# Shaping a nanobody against nuclear transport factor 2

The nanobody covers a mostly helical surface of nuclear transport factor 2 from Branchiostoma, together with nearby strand and loop residues. This patch combines aromatic and aliphatic side chains with polar and charged ones. All structures and binding outcomes here are predictions, with no measured affinities behind them.

Target sequence: MNPQFDQVGRQFVEFYYKVFDENRSGLAPLYRQPSMMTFEGVQLIGAEAIMQKLIALPFQKVQHVVTTVDCQPMLDGGVLVMVVGQLKTDDDPPHGFSQTFVLKNDGSNWFIFSDLFRLVVHSV

Starting nanobody: QVQLQESGGGLVQPGGSLRLSCAASGTTSSDIFMGWYRQAPGKERELVASIINDIMTFYAESVEGRFTISRDNVKNTLYLQMNSLKPEDTAMYYCRDFVSKSWGQGTQVTVSS

Folding the sequences together gives this model.
Amino acid sequence: MNPQFDQVGRQFVEFYYKVFDENRSGLAPLYRQPSMMTFEGVQLIGAEAIMQKLIALPFQKVQHVVTTVDCQPMLDGGVLVMVVGQLKTDDDPPHGFSQTFVLKNDGSNWFIFSDLFRLVVHSV
Amino acid sequence: QVQLQESGGGLVQPGGSLRLSCAASGTTSSDIFMGWYRQAPGKERELVASIINDIMTFYAESVEGRFTISRDNVKNTLYLQMNSLKPEDTAMYYCRDFVSKSWGQGTQVTVSS
């Protein structure tokens, strides 16, 4: 287990959304061929499919405001990261979101192994 | 305000090596969120390597195992060691500080026989 899991997860989240909100095409190095994204229930595998999805998202301006980050160590040295926050796109009202990452290290290099994203819609 | 100056580019044969440097000056942050971008002719600028507080490094698949990003905290200098260079690595290489949102001016790397 990675004893620095909390620091790794929190620093990753800060970096991820800085790049995402500035120019999300810059996220490409974070994904690999085995990476899988589930975006609102749609499964995408591999860096190309994942990046095509992110680039095609229908907004010009985006801002993530992170409320909570929870991190857990994994037996293989990976880090599970759960993010809850708010997402503002263009001039639309903010929406809650949840995003879960599994970070893996294959030697000296990190990458996103799993990425699960949901808008948080409270339909009571 | 952070200012970034790249150096170390040049002409090299395929299979060769170069080390790029990016010296940072001005007001610096205790957090290190930096990376190397490259832009080949007719292509968009792409992030090829990044380093986060000496904790994490990320690499594009196209450069994994050949490029190594590192930082000298005493000199405030970011490095990119590029080994086993290929013609497709030919590009202008830019240093990026994500905290200050600063770019360097770029340094040209050309890989040809």

Residues are numbered sequentially along each chain, without an antibody numbering scheme. CDR1, CDR2 and CDR3 are the nanobody's variable loops. Each trial makes one or more substitutions in the current lead, the best design so far, and is compared with it. Substitutions are always in the binder, and the starting nanobody is the first lead.

## Trial 1: F33I/F58L

Q: What happens when phenylalanines in CDR1 and CDR2 both become aliphatic?

A: Predicted binding is weaker. In the current lead, F33 lies against target Q11, E14 and K18, while binder F58 nestles among target F12, L30, W110 and F111. The variant cannot be placed reliably. Smaller side chains may fill these sites less well, but neither substitution can be blamed alone.

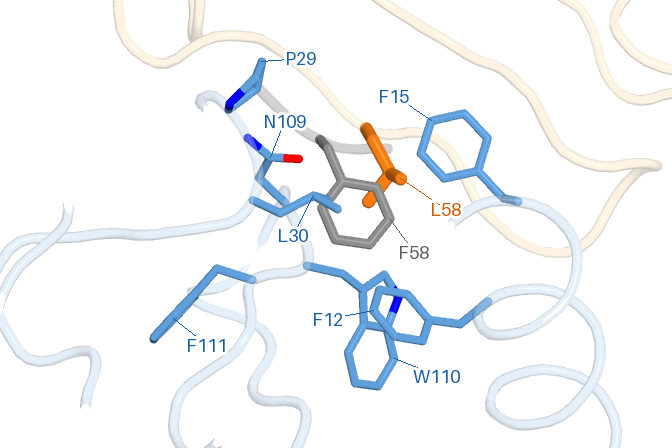
F58L beside target F12, L30, W110 and F111, with the old side chain gray, the new one orange and target residues blue. Throughout, dashed lines are the polar contacts of just the one model drawn; only those that persist from model to model count as bonds in the text.

## Trial 2: F33H

Q: How does histidine fare at position 33 in CDR1?

A: It ranks worse. No dependable binding geometry emerges to show what replaces the phenylalanine's contacts with target Q11, E14 and K18. Histidine keeps a flat ring but is smaller and more polar, which suggests that a ring alone is not enough.

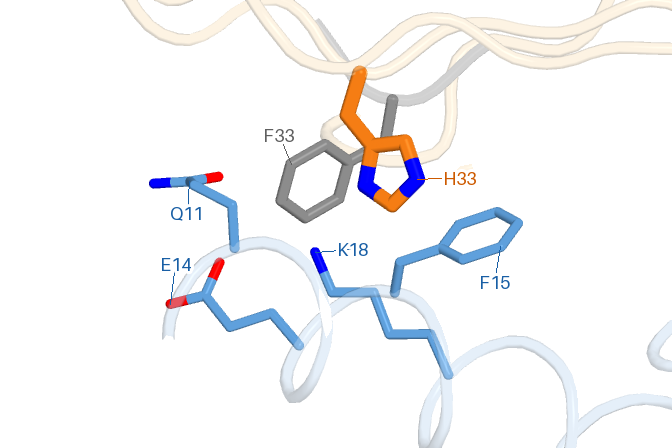
F33H with target Q11, E14, F15 and K18.

## Trial 3: F33N

Q: What does asparagine do at the same position?

A: It is predicted to weaken binding greatly, and the variant's placement is uncertain. Target Q11, E14 and K18 have polar tips but hydrocarbon stems. A nonpolar side chain can rest on those stems, whereas a short amide probably covers them poorly.

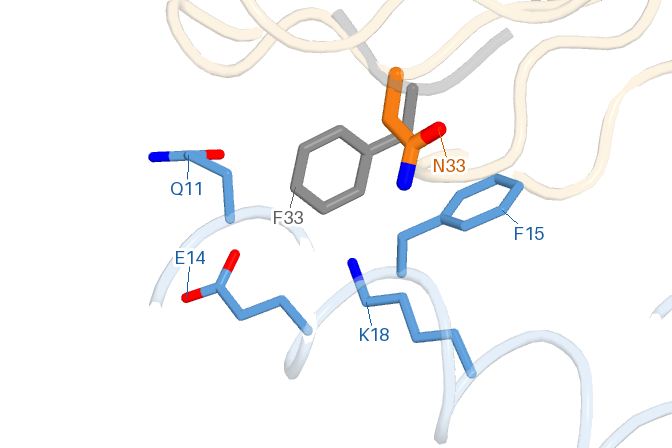
F33N beside target Q11, E14, F15 and K18.

## Trial 4: S50H/F98M

Q: What follows from histidine in CDR2 together with methionine in CDR3?

A: The pair ranks far worse. Binder S50 and F98 both touch target F15 in the current lead, and F98 also meets target V19. The variant yields no trustworthy arrangement. Crowding at position 50 and loss of the ring at 98 are both plausible causes.

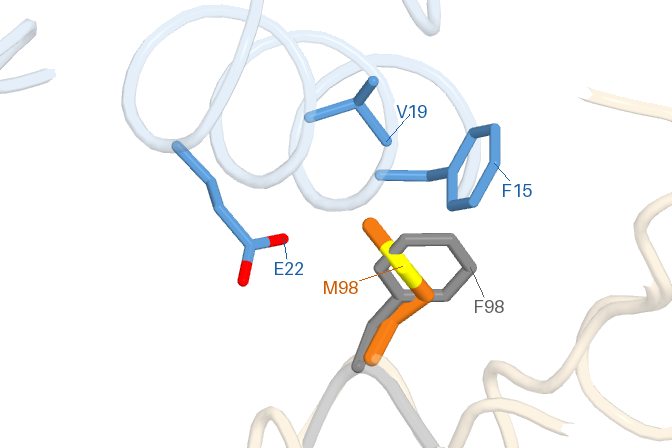
F98M, overlaid on the earlier design's pose, with target F15, V19 and E22.

## Trial 5: S50T

Q: Does an extra methyl group at position 50 in CDR2 matter?

A: Predicted binding is about the same, so serine stays. Threonine rests against target F15 just as serine does. The site appears to accept this small addition without gaining from it.

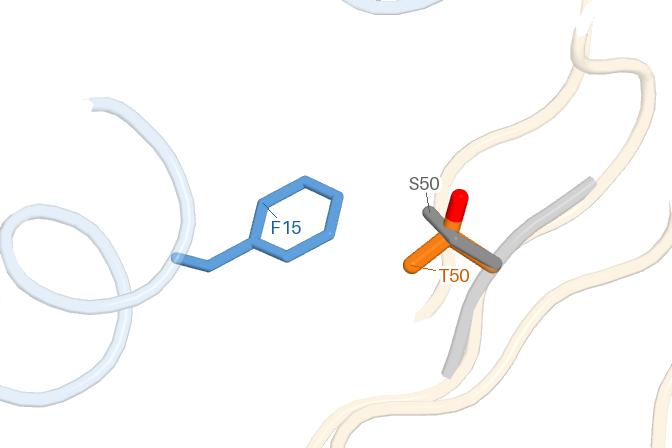
S50T next to target F15.

## Trial 6: Y59R

Q: What is the effect of replacing this CDR2 tyrosine with arginine?

A: The ranking is essentially unchanged, and tyrosine stays. Arginine keeps the contact with target N109 and forms a salt bridge to target D106. Binder T57 and E61 also gain hydrogen bonds, to target N109 and the Q33 backbone respectively. However, position 59 loses its backbone hydrogen bond to target R32 and puts a positive charge near that arginine, so gains and costs may cancel.

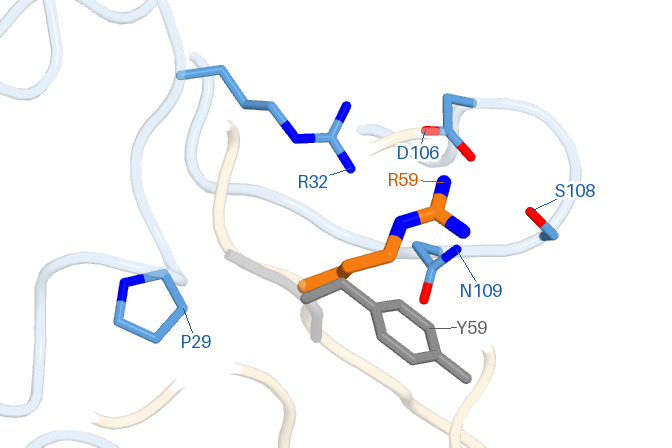
Y59R among target R32, D106 and N109.

## Trial 7: Y59F

Q: What if the same tyrosine loses only its hydroxyl?

A: Predicted binding holds level, and the starting design remains the current lead. Phenylalanine preserves both the packing against target N109 and the backbone hydrogen bond to target R32. Neither seems to need the hydroxyl.

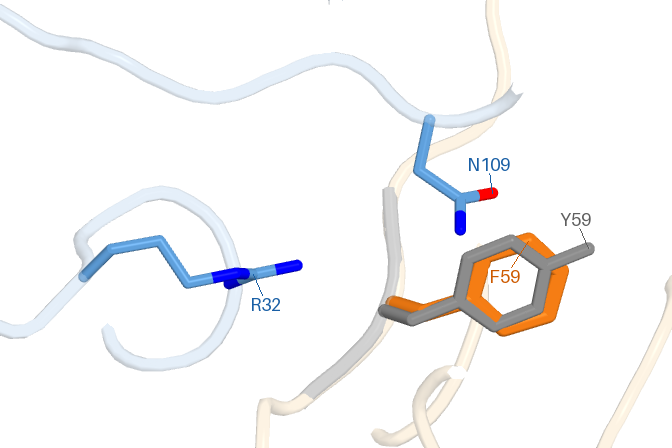
Y59F with target R32 and N109.

## Trial 8: D31K/F33L

Q: How does a charge reversal in CDR1 fare alongside leucine at position 33?

A: The pair is predicted to strengthen binding, and the variant becomes the current lead. Binder D31 sits near the similarly negative target E14, whereas K31 forms a salt bridge with it and touches target Q11. Leucine keeps the contact with target E14 and trades Q11 and K18 for F15.

Hydrogen bonds from binder N53 to target Q11 and from binder T57 to the target S108 backbone are lost. Turning repulsion into attraction may outweigh these losses, but the contributions of the two substitutions cannot be separated.

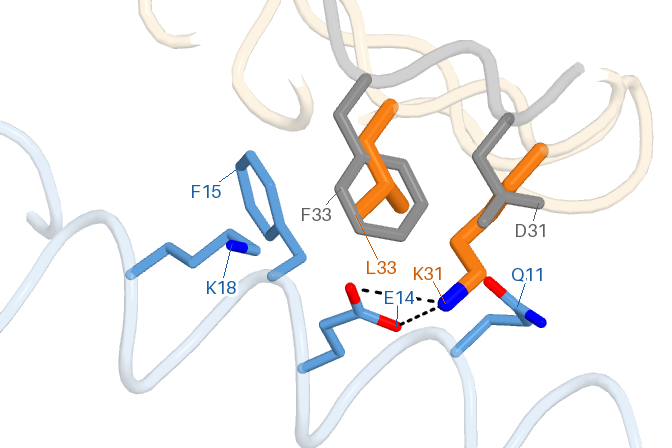
D31K/F33L with target Q11, E14, F15 and K18.

## Trial 9: L33M

Q: What happens when that CDR1 leucine becomes methionine?

A: Predicted binding is much stronger, and M33 joins K31 in the current lead. Methionine retains target E14 and F15 and also reaches K18. Elsewhere, binder N53 regains its hydrogen bond to target Q11, binder M56 meets that same glutamine, and binder L47 touches target G26. A longer, unbranched nonpolar chain probably follows this helix better and may let its neighbours settle.

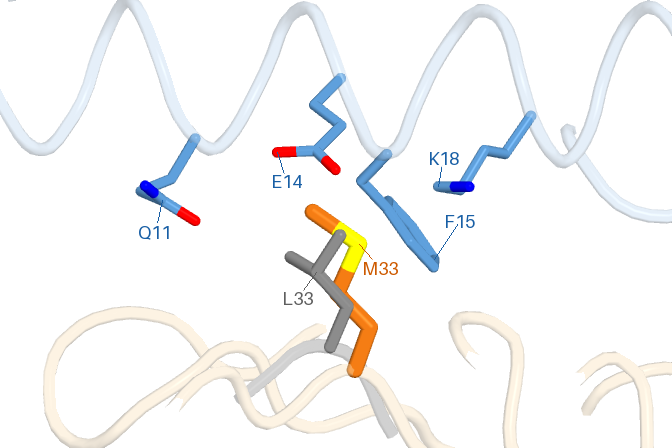
L33M against target Q11, E14, F15 and K18.

## Trial 10: S50M/Y59F

Q: What do methionine and phenylalanine do together in CDR2?

A: They are predicted to destabilize the complex severely. Both positions keep their target partners, but binder M33, L47 and M56 lose contact with target K18, G26 and Q11 respectively. Since Y59F alone is neutral in the starting design, S50M is the likelier cause, perhaps because its bulk against target F15 pushes nearby surfaces apart.

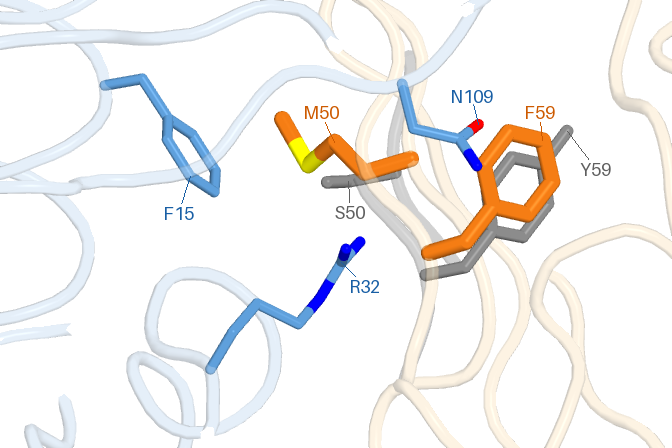
S50M/Y59F with target F15, R32 and N109.

## Trial 11: T57S/F58G

Q: How does the design respond when adjacent CDR2 residues become serine and glycine?

A: It ranks far worse, and no convincing complex emerges. In the current lead, T57 hydrogen-bonds to target N109 and pairs backbone to backbone with target W110. Binder F58 contacts target F12, F15, L30, W110 and F111. Glycine removes the ring and loosens the backbone, a likely cost, although T57S may contribute too.

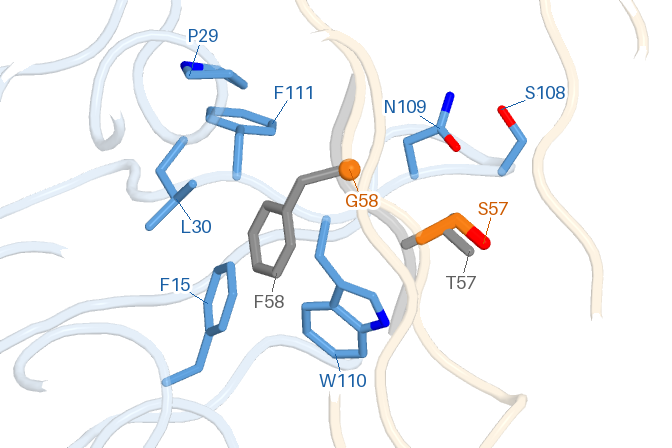
T57S/F58G, superimposed on the earlier design's pose, with target F15, L30, N109, W110 and F111.

## Trial 12: F98S

Q: What does serine do in place of this CDR3 phenylalanine?

A: It is expected to hurt binding badly. Binder F98 covers target F15 and V19, and the serine variant has no reliable bound position. A small hydroxyl-bearing side chain presumably cannot shield that hydrophobic surface from water as the ring does.

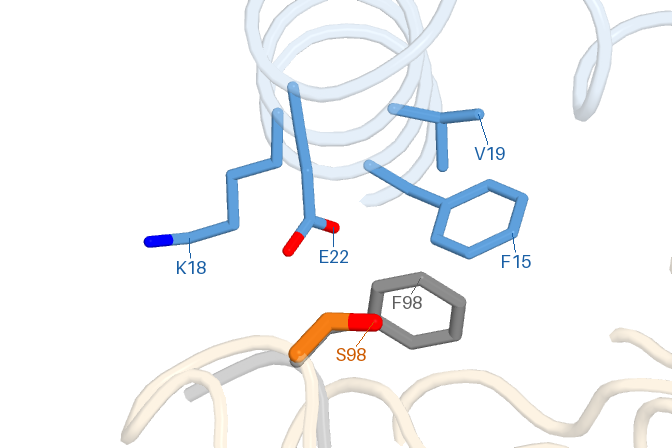
F98S, laid over the earlier design's pose, with target F15, K18, V19 and E22.

## Trial 13: N53R

Q: How does arginine compare with asparagine at position 53 in CDR2?

A: Predicted binding is far weaker. Asparagine hydrogen-bonds to target Q11, while arginine only leans against it, and binder M56 loses its own contact with that glutamine. The short amide seems to suit a spacing that the long, charged side chain does not.

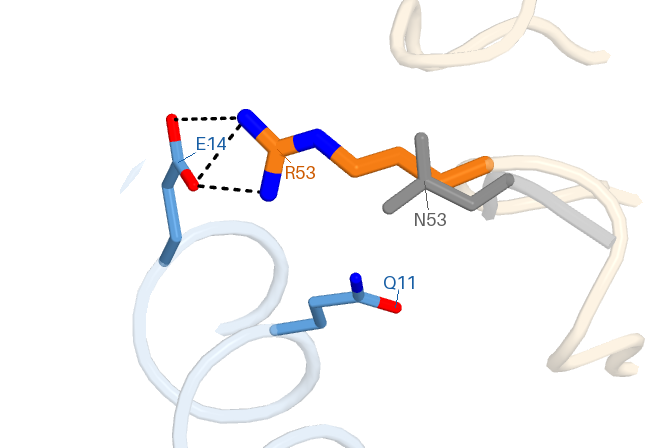
N53R near target Q11 and E14.

## Trial 14: K31R/I55V

Q: What comes of conservative substitutions in both CDR1 and CDR2?

A: Together they are predicted to weaken binding. Binder K31 has a salt bridge to target E14, but R31 finds no lasting partner. Binder I55 lies against target Q7, V8 and Q11 and makes a backbone hydrogen bond to W110, whereas valine merely grazes target Q4, V8 and W110. Either loss could explain the result, despite added packing between binder N53 and target Q11.

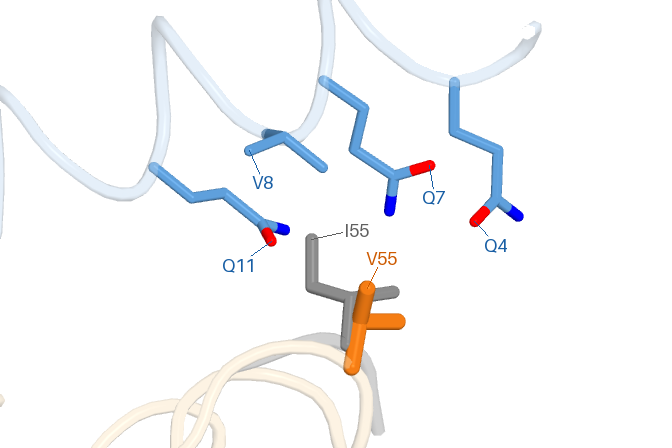
I55V with target Q4, Q7, V8 and Q11.

## Trial 15: I55L

Q: What if the same CDR2 isoleucine becomes leucine?

A: This is expected to help, and L55 enters the current lead. Leucine keeps the contacts with target Q7, V8 and Q11 and the backbone hydrogen bond to W110, while extending to target Q4. The two side chains are isomers, so the gain probably reflects shape: leucine branches farther from the backbone.

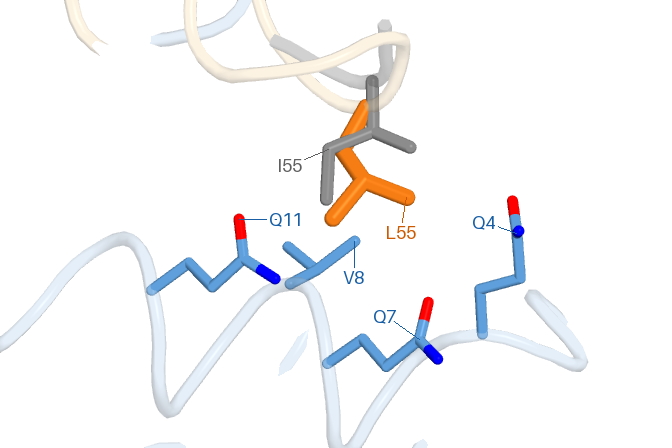
I55L with target Q4, Q7, V8 and Q11.

## Trial 16: Y59F

Q: How does removing this CDR2 hydroxyl affect the current lead?

A: The variant ranks about the same, so tyrosine is retained. Phenylalanine still touches target N109, although this time the backbone hydrogen bond to target R32 is absent. The contacts do not explain why that loss makes so little difference.

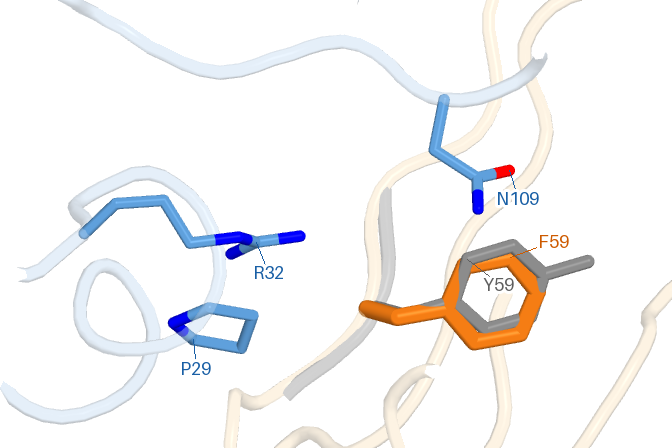
Y59F beside target P29, R32 and N109.

## The resulting design: D31K/F33M/I55L

The best design overall comes from trial 15, and its predicted binding is far stronger than that of the starting nanobody.

Final sequence: QVQLQESGGGLVQPGGSLRLSCAASGTTSSKIMMGWYRQAPGKERELVASIINDLMTFYAESVEGRFTISRDNVKNTLYLQMNSLKPEDTAMYYCRDFVSKSWGQGTQVTVSS

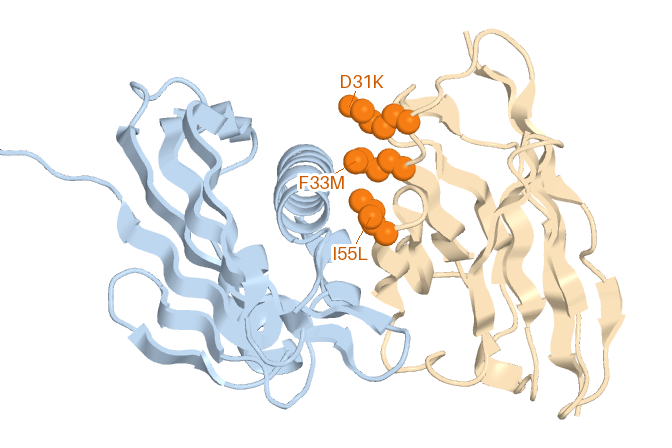
The whole final complex, with the target pale blue, the binder pale orange and the side chains changed by D31K/F33M/I55L as orange spheres.

## What this target wants from a binder

The predictions favor hydrophobic cover around target F15. Binder F58 sits among target F12, F15, L30, W110 and F111, and binder F98 covers target F15 and V19. Every variant lacking either ring ranks worse, though only position 98 is tested alone. Binder position 50 also faces target F15 and appears to need a small residue such as serine or threonine.

Along the target helix, the favored choices are flexible, nonpolar methionine at binder position 33, leucine at 55, and asparagine at 53 for its hydrogen bond to target Q11. Lysine at 31 complements target E14, although its benefit is never isolated. Binder I52 and M56 add packing and the T57 backbone pairs with target W110, but these roles rest on modelled contacts alone. Position 59 accepts tyrosine, phenylalanine or arginine with little predicted change.

The predictions argue against histidine or asparagine at 33, arginine at 53 and serine at 98. Paired substitutions also suggest avoiding bulk at 50 and smaller side chains at 55 or 58.